Nanobody variants against a DUF4440 domain-containing protein from Paracoccaceae

Target sequence: MTPEDLPKLYASAFGKGDAETVGTWLAPDADVVTLTGGLAEGAEEARSLMRSEFAGIFAGAKLVSGKGRLRPLGPGATILTQRYVVAGARDETGAELPRIGCQLTAMLVATREGWRVVNWALVAV

Starting nanobody, numbered sequentially like the target: QVQLVETGGGLVQPGGSLRLSCTASGFTFSAKVMTWYRQAPGKQRELVAVINPSGGETNYTDSVRGRFTISRDNTKNMVYLQMNSLKPEDTAVYYCNVIFGKSWGQGTQVTVSS

Folding the sequences together gives this model.
């Protein structure tokens, strides 16, 4: 995973409900806020939260990619800002929600093992 | 605590109009996507409309598109639903909420009947 590729990789993982692949991008101590406002501290908590959301509200849902932007902070750090539209999410009653615009903001750092996400925030816009 | 207070419902004839209001507190209103839902007797609650934090992007379920308009006033922490060309099938209790919110207000009854 690279910062440039993350937007398309996330859209693919989201559509497949693949929380485990998303979890492999997270630093062990990453801070995560999900689209529903769920908060996770650390990669293990974040995987558990994403797994439950992909099995629930986002089952069968897809991300449609919009504009993305990388802001380098130095040779081994960057901020990703990526717009998506969520289509096909369902509320707690099973009713399909209208399309929801959202934005991913992620902070990534380069490590010996590759790029890792240290902060992830997905917010409806 | 999240509080949502819906007002503006009533009895109206087919083809009529109503404007619903929602006062929200207990969260940073200007930073949230806001929604209107409705629930008819014996049916599940359904999403009607959604509006982004700035008010610049809206979306609607197909059955109300072109007839209903969602809007917001971030200075008053209010969201509105203008309902035009009302039909008997619009009869329901209407609720506002923050997107994915789990707390609900009492709602406001809209009855469209001749």
């Amino acid at each position: 995973m690279t910062p440039e590729d993350l937007p398309k990789l996330y859209a693919s993982a989201f559509g497949k409900g693949d929380a485990e692949t998303v979890g492999t991008w997270l630093a062990p101590d990453a801070d995560v806020v999900t689209l529903t406002g769920g908060l996770a501290e650390g990669a293990e908590e974040a995987r558990s939260l994403m797994r439950s959301e992909f099995a629930g509200i986002f089952a069968g849902a897809k991300l449609v990619s919009g504009k993305g932007r990388l802001r380098p902070l130095g040779p081994g750090a960057t901020i990703l800002t990526q717009r998506y539209v969520v289509a096909g999410a369902r509320d707690e009653t099973g009713a399909e929600l209208p399309r929801i615009g959202c934005q991913l903001t992620a902070m990534l750092v380069a490590t010996r093992e590759g790029w890792r996400v240290v902060n992830w925030a997905l917010v409806a816009v | 605590q999240v509080q949502l207070v819906e007002t503006g419902g009533g009895l109206v004839q087919p083809g009529g109009s109503l404007r619903l209001s929602c006062t929200a507190s207990g969260f940073t209103f200007s930073a949230k996507v806001m929604t209107w839902y409705r629930q008819a007797p014996g049916k599940q609650r359904e999403l009607v409309a959604v509006i982004n934090p700035s008010g610049g992007e809206t979306n609607y379920t197909d059955s109300v598109r072109g007839r209903f308009t969602i809007s917001r006033d971030n200075t008053k922490n209010m969201v509105y639903l203008q309902m035009n060309s009302l039909k008997p099938e619009d009869t329901a209790v209407y609720y506002c909420n923050v997107i994915f919110g789990k707390s609900w207000g009492q709602g406001t009854q809209v009855t469209v009947s001749s």

All structures and binding effects described here were computed rather than measured.

1. Asn59→Phe and Phe100→Gln. Binder Asn59 (CDR2) touched target Pro98, while Phe100 (CDR3) lay against target Leu35, Thr36, Ile57, Leu97 and Ile100. Placed in the starting design, the pair shifted predicted binding unfavorably. No reliable pose emerged. Polar glutamine may have suited that greasy patch poorly, but the edits were not separated.

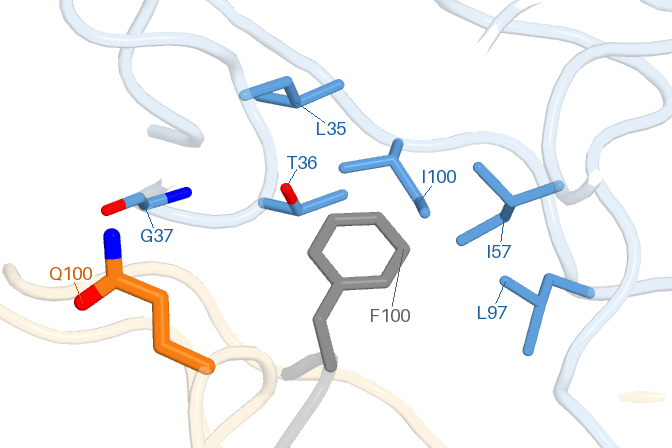
Phe100→Gln, overlaid on the earlier pose near target Leu35, Ile57 and Leu97, with the old side chain gray, the new orange and target residues blue. Each close-up shows one of several predicted models, with close polar atoms joined by dashes; the description keeps to bonds found in a majority of the models.

2. Asn59→Glu replaced the same neighbor of target Pro98 with an acid. Scored against the target, the variant showed essentially no change in predicted affinity. Its pose was uncertain, leaving no contacts to interpret, and the starting design remained the incumbent.

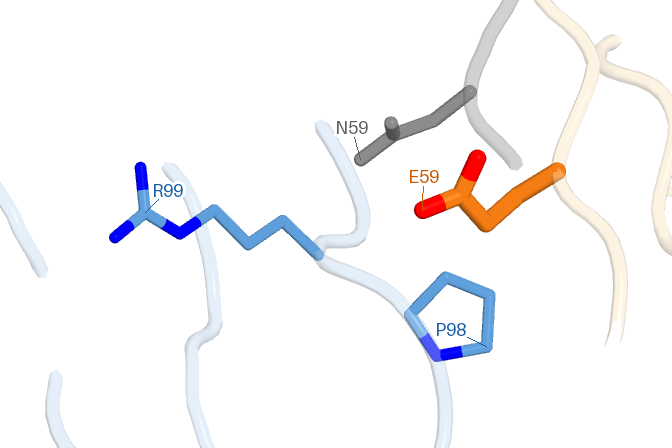
Asn59→Glu beside target Pro98 and Arg99.

3. Phe100→Trp enlarged the ring on the target's hydrophobic patch. The variant was predicted to be far better able to bind and became the incumbent. Tryptophan kept phenylalanine's contacts, reached target Phe58 and hydrogen-bonded to the target's Arg90 backbone. Its broader ring and indole NH probably outweighed losses elsewhere, including binder Glu57's salt bridge to target Arg83.

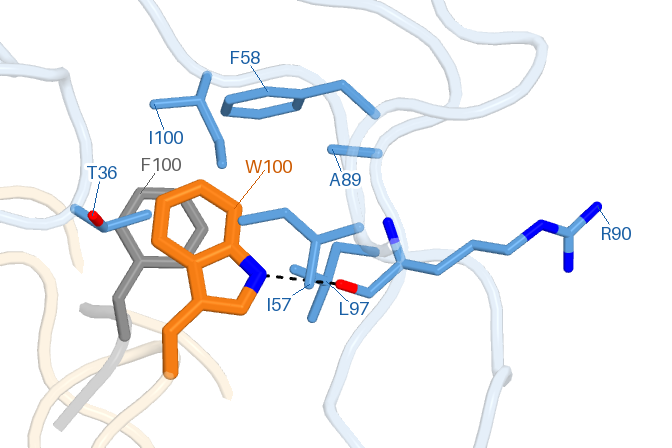
Phe100→Trp among target Thr36, Ile57, Phe58, Arg90 and Leu97.

4. Ala31→Glu altered a CDR1 residue with no consistent target contact. When it was modeled, the complex was destabilized. Glutamate only grazed target Ala124, which did not explain the loss.

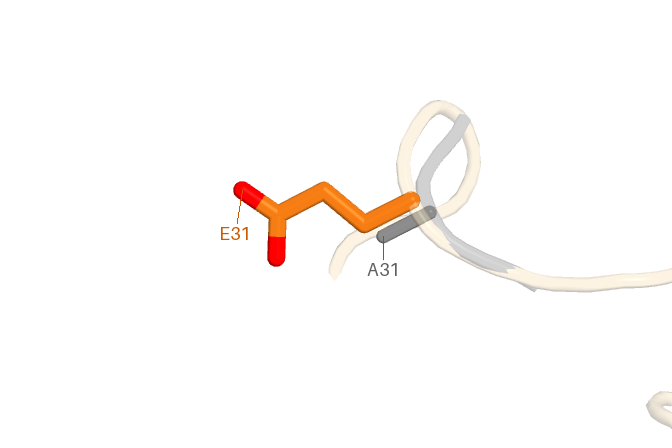
Ala31→Glu, with no target residue close enough to draw.

5. Pro53→Phe changed a CDR2 residue resting on target Ala124 and Val125. The predicted effect was strongly unfavorable. Phenylalanine kept only Val125, and although binder Val33 now met both residues, binder Ile99 lost target Leu97. The ring may have been too bulky beside the target's C-terminus.

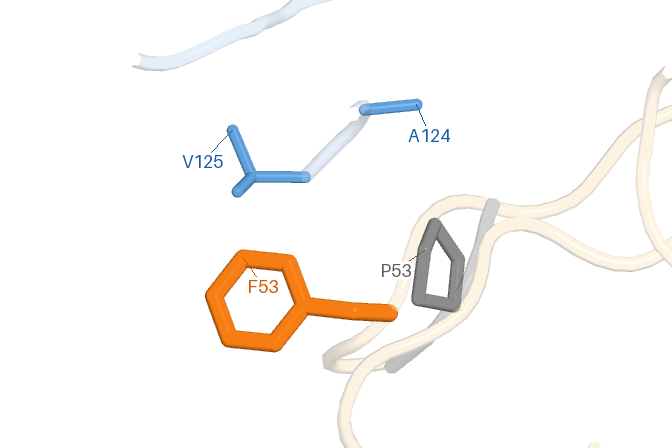
Pro53→Phe beside target Ala124 and Val125.

6. Gly101→Ser added a side chain where CDR3 brushed target Glu92. In the incumbent, it shifted predicted binding unfavorably. Serine found no steady partner, and binder Ile99 lost target Ile100. The loop may have needed glycine's backbone freedom.

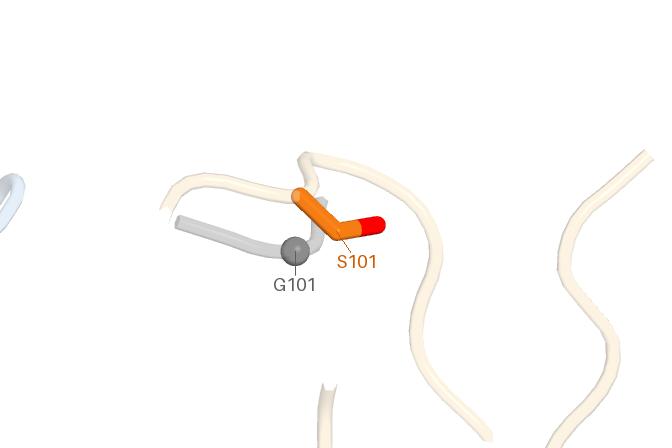
Gly101→Ser, with no target residue within drawing range.

7. Ile99→Tyr and Trp100→Leu. Binder Ile99 lay against target Leu97 and Ile100, next to Trp100 on the hydrophobic patch. The variant showed a large loss in predicted affinity. It could not be placed reliably. Leucine lacked tryptophan's reach and hydrogen-bond donor, while tyrosine added bulk; either might have been responsible.

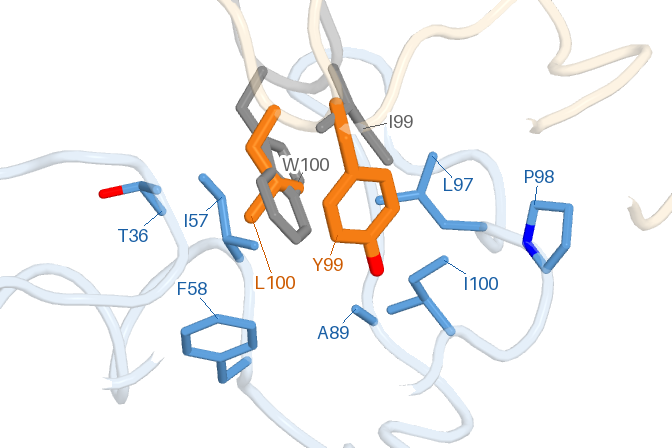
Ile99→Tyr and Trp100→Leu near target Ile57, Phe58, Leu97 and Ile100.

8. Pro53→Ala and Ile99→Arg changed the binder's contacts with target Ala124 and Val125, and with Leu97 and Ile100, respectively. The variant was expected to be much less able to bind. Its pose was unresolved. A charge among aliphatic side chains was a plausible cause, as was reduced packing at binder position 53.

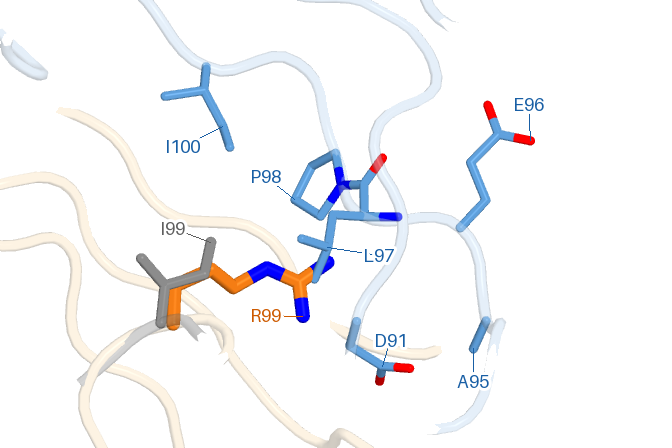
Ile99→Arg, overlaid on the earlier pose near target Asp91, Leu97 and Ile100.

9. Asn59→Leu and Trp100→Ser replaced the neighbor of target Pro98 and the ring covering the hydrophobic patch. When they were modeled, the complex was greatly destabilized. No dependable pose was found. Serine was probably too small and polar to cover the patch, though leucine's share was unknown.

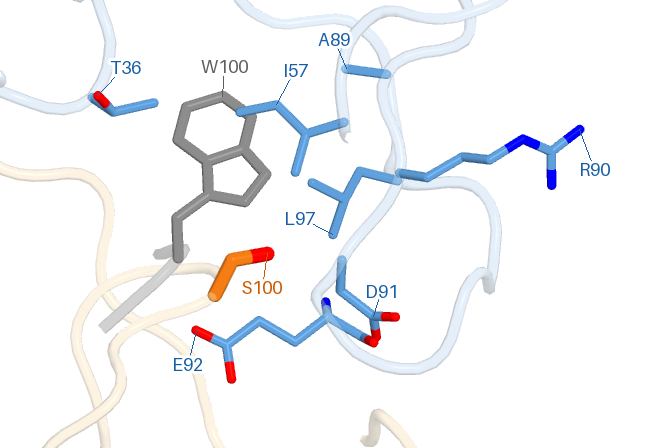
Trp100→Ser, overlaid on the earlier pose near target Ile57, Arg90 and Leu97.

10. Pro53→Gln and Ile99→Met again changed the residues touching target Ala124 and Val125, and Leu97 and Ile100. The prediction was strongly unfavorable. The binder's placement was uncertain. Both edits traded compact side chains for longer, flexible ones, which may have fitted less snugly.

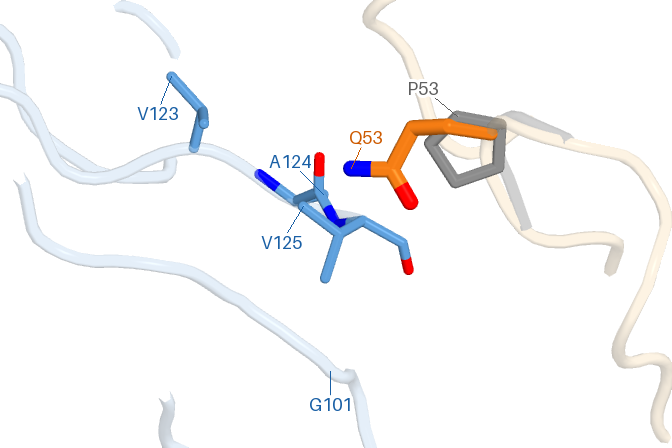
Pro53→Gln, overlaid on the earlier pose near target Val123, Ala124 and Val125.

11. Ile99→Tyr, this time alone, replaced the side chain against target Leu97 and Ile100. Placed in the incumbent, it shifted predicted binding sharply for the worse. Again no pose was reliable. Tyrosine was therefore damaging even with Trp100 intact, perhaps because the space suited a compact, branched aliphatic residue.

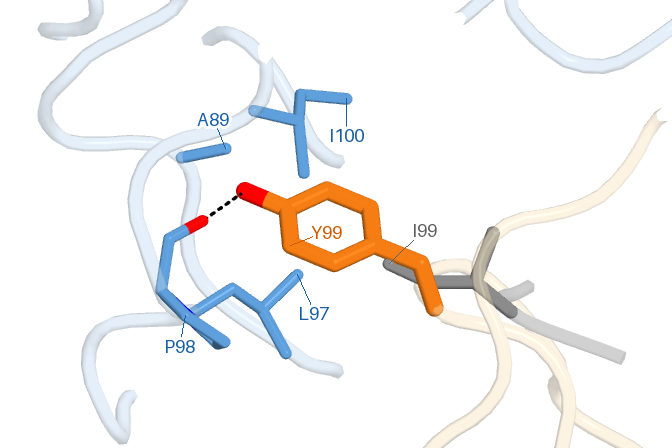
Ile99→Tyr near target Leu97, Pro98 and Ile100.

12. Trp100→Met removed the ring that covered the target's patch and bonded to its Arg90 backbone. The variant showed a large drop in computed affinity. No trustworthy pose remained. Hydrophobicity alone was apparently insufficient, as methionine offered neither a broad, flat surface nor a side-chain donor.

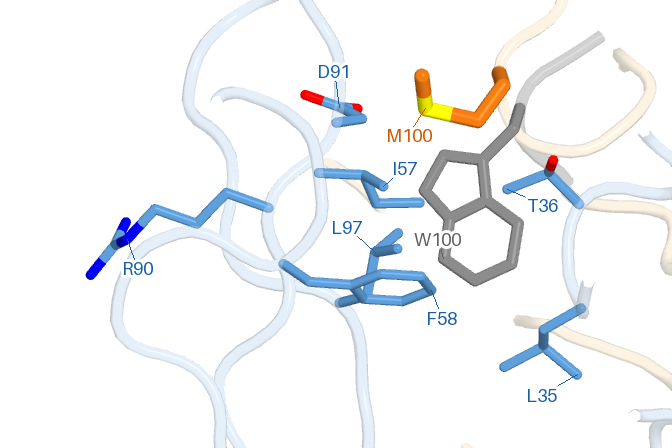
Trp100→Met near target Leu35, Ile57, Phe58 and Arg90.

13. Glu57→Tyr and Asn59→Pro, both in CDR2. Glu57 no longer had a steady partner, and Asn59 touched target Pro98. The variant was predicted to be much better able to bind and became the incumbent. Tyr57 hydrogen-bonded to the target's Arg99 backbone, and Pro59 stayed against Pro98. Binder Val33 regained target Ala124 as Pro53 lost it, and Trp100 lost target Ile100. The new bond and a stiffer backbone could both have helped; neither edit was tested alone.

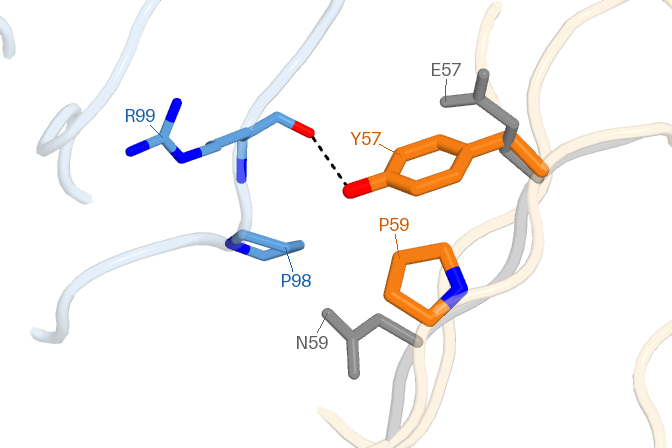
Glu57→Tyr and Asn59→Pro beside target Pro98 and Arg99.

14. Pro53→Ser and Trp100→Leu. Pro53 rested on target Val125, while Trp100 held the patch and the target's Arg90 backbone. When the pair was modeled, the complex was severely destabilized. Serine barely reached Val125. Leucine retained target Leu35, Thr36, Ile57 and Leu97 but lost Phe58 and the hydrogen bond. Binder Tyr57's bond also disappeared, suggesting that the smaller side chains together loosened the wider interface.

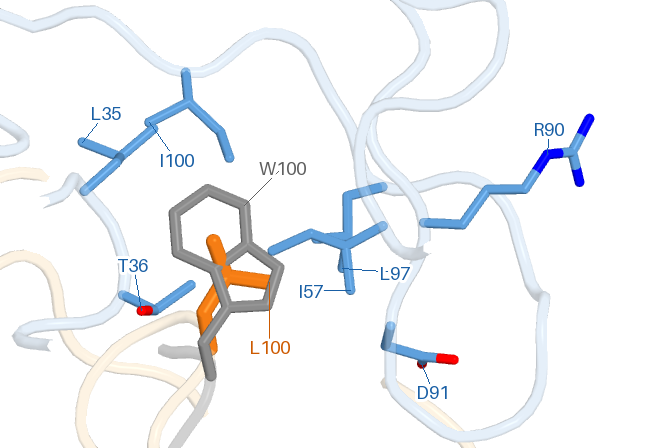
Trp100→Leu near target Leu35, Ile57, Arg90 and Leu97.

15. Ala31→Glu and Pro53→Val. Ala31 skimmed target Ala124, and Pro53 lay on target Val125. The predicted effect was favorable, and the variant became the incumbent. Val53 packed against Val125 and formed a backbone-to-backbone hydrogen bond with it, while Glu31 remained marginal. Binder Val33 gained target Val125, Trp100 gained target Ala89, and Ile99 lost target Leu97. Valine, which has the backbone NH that proline lacks, was the likelier contributor, since Ala31→Glu alone had fared worse in an earlier incumbent. It was not tested separately, however.

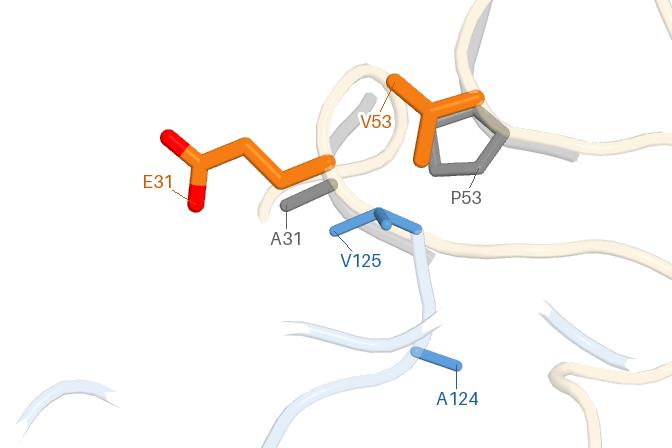
Ala31→Glu and Pro53→Val with target Ala124 and Val125.

16. Tyr57→Trp and Trp100→Arg replaced the residues bonded to the target backbone at Arg99 and Arg90, respectively. Placed in the incumbent, they shifted predicted binding very unfavorably. The pose became uncertain. Arginine probably brought charge onto the hydrophobic patch, and position 57 lost its hydroxyl, but the two effects could not be separated.

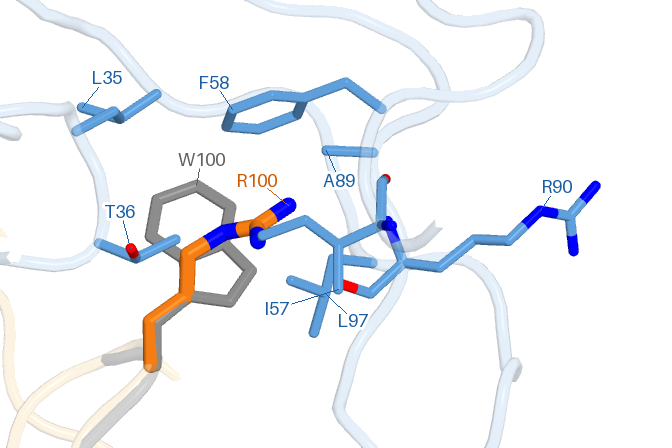
Trp100→Arg, overlaid on the earlier pose near target Leu35, Phe58, Arg90 and Leu97.

Variant 15 was the best overall, carrying Ala31→Glu, Pro53→Val, Glu57→Tyr, Asn59→Pro and Phe100→Trp. It had a confidently modeled interface and was predicted to bind far better than the starting design.

Final sequence: QVQLVETGGGLVQPGGSLRLSCTASGFTFSEKVMTWYRQAPGKQRELVAVINVSGGYTPYTDSVRGRFTISRDNTKNMVYLQMNSLKPEDTAVYYCNVIWGKSWGQGTQVTVSS

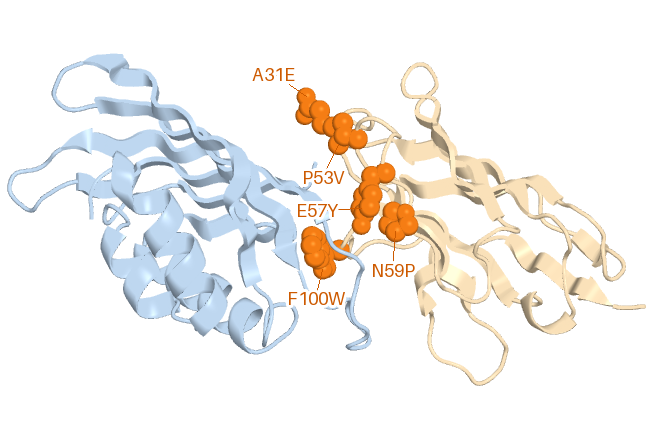
The final complex, with the target pale blue, the binder pale orange and side chains differing from the start as orange spheres.

The predictions favored, above all, tryptophan at binder position 100, covering target Leu35, Thr36, Phe58, Ala89 and Leu97 and bonding to the Arg90 backbone. Its neighbors did best as Ile99, against target Ile100, and flexible Gly101. In CDR2, the favored combination was Tyr57, bonded to the target's Arg99 backbone, with Pro59 joining binder Leu47 and Val50 around target Pro98. Small hydrophobic residues suited the target's C-terminus, with binder Val33 on Ala124 and Val125, and Val53 pairing with the Val125 backbone. Framework Tyr37, never varied, hydrogen-bonded to target Asp91. Glu31 had no demonstrated benefit.

The predictions argued against aromatic bulk at binder positions 53 and 99, a serine at 101, and non-aromatic residues at 100. Polar or charged side chains at 53, 99 and 100 also fared badly, though only in paired edits.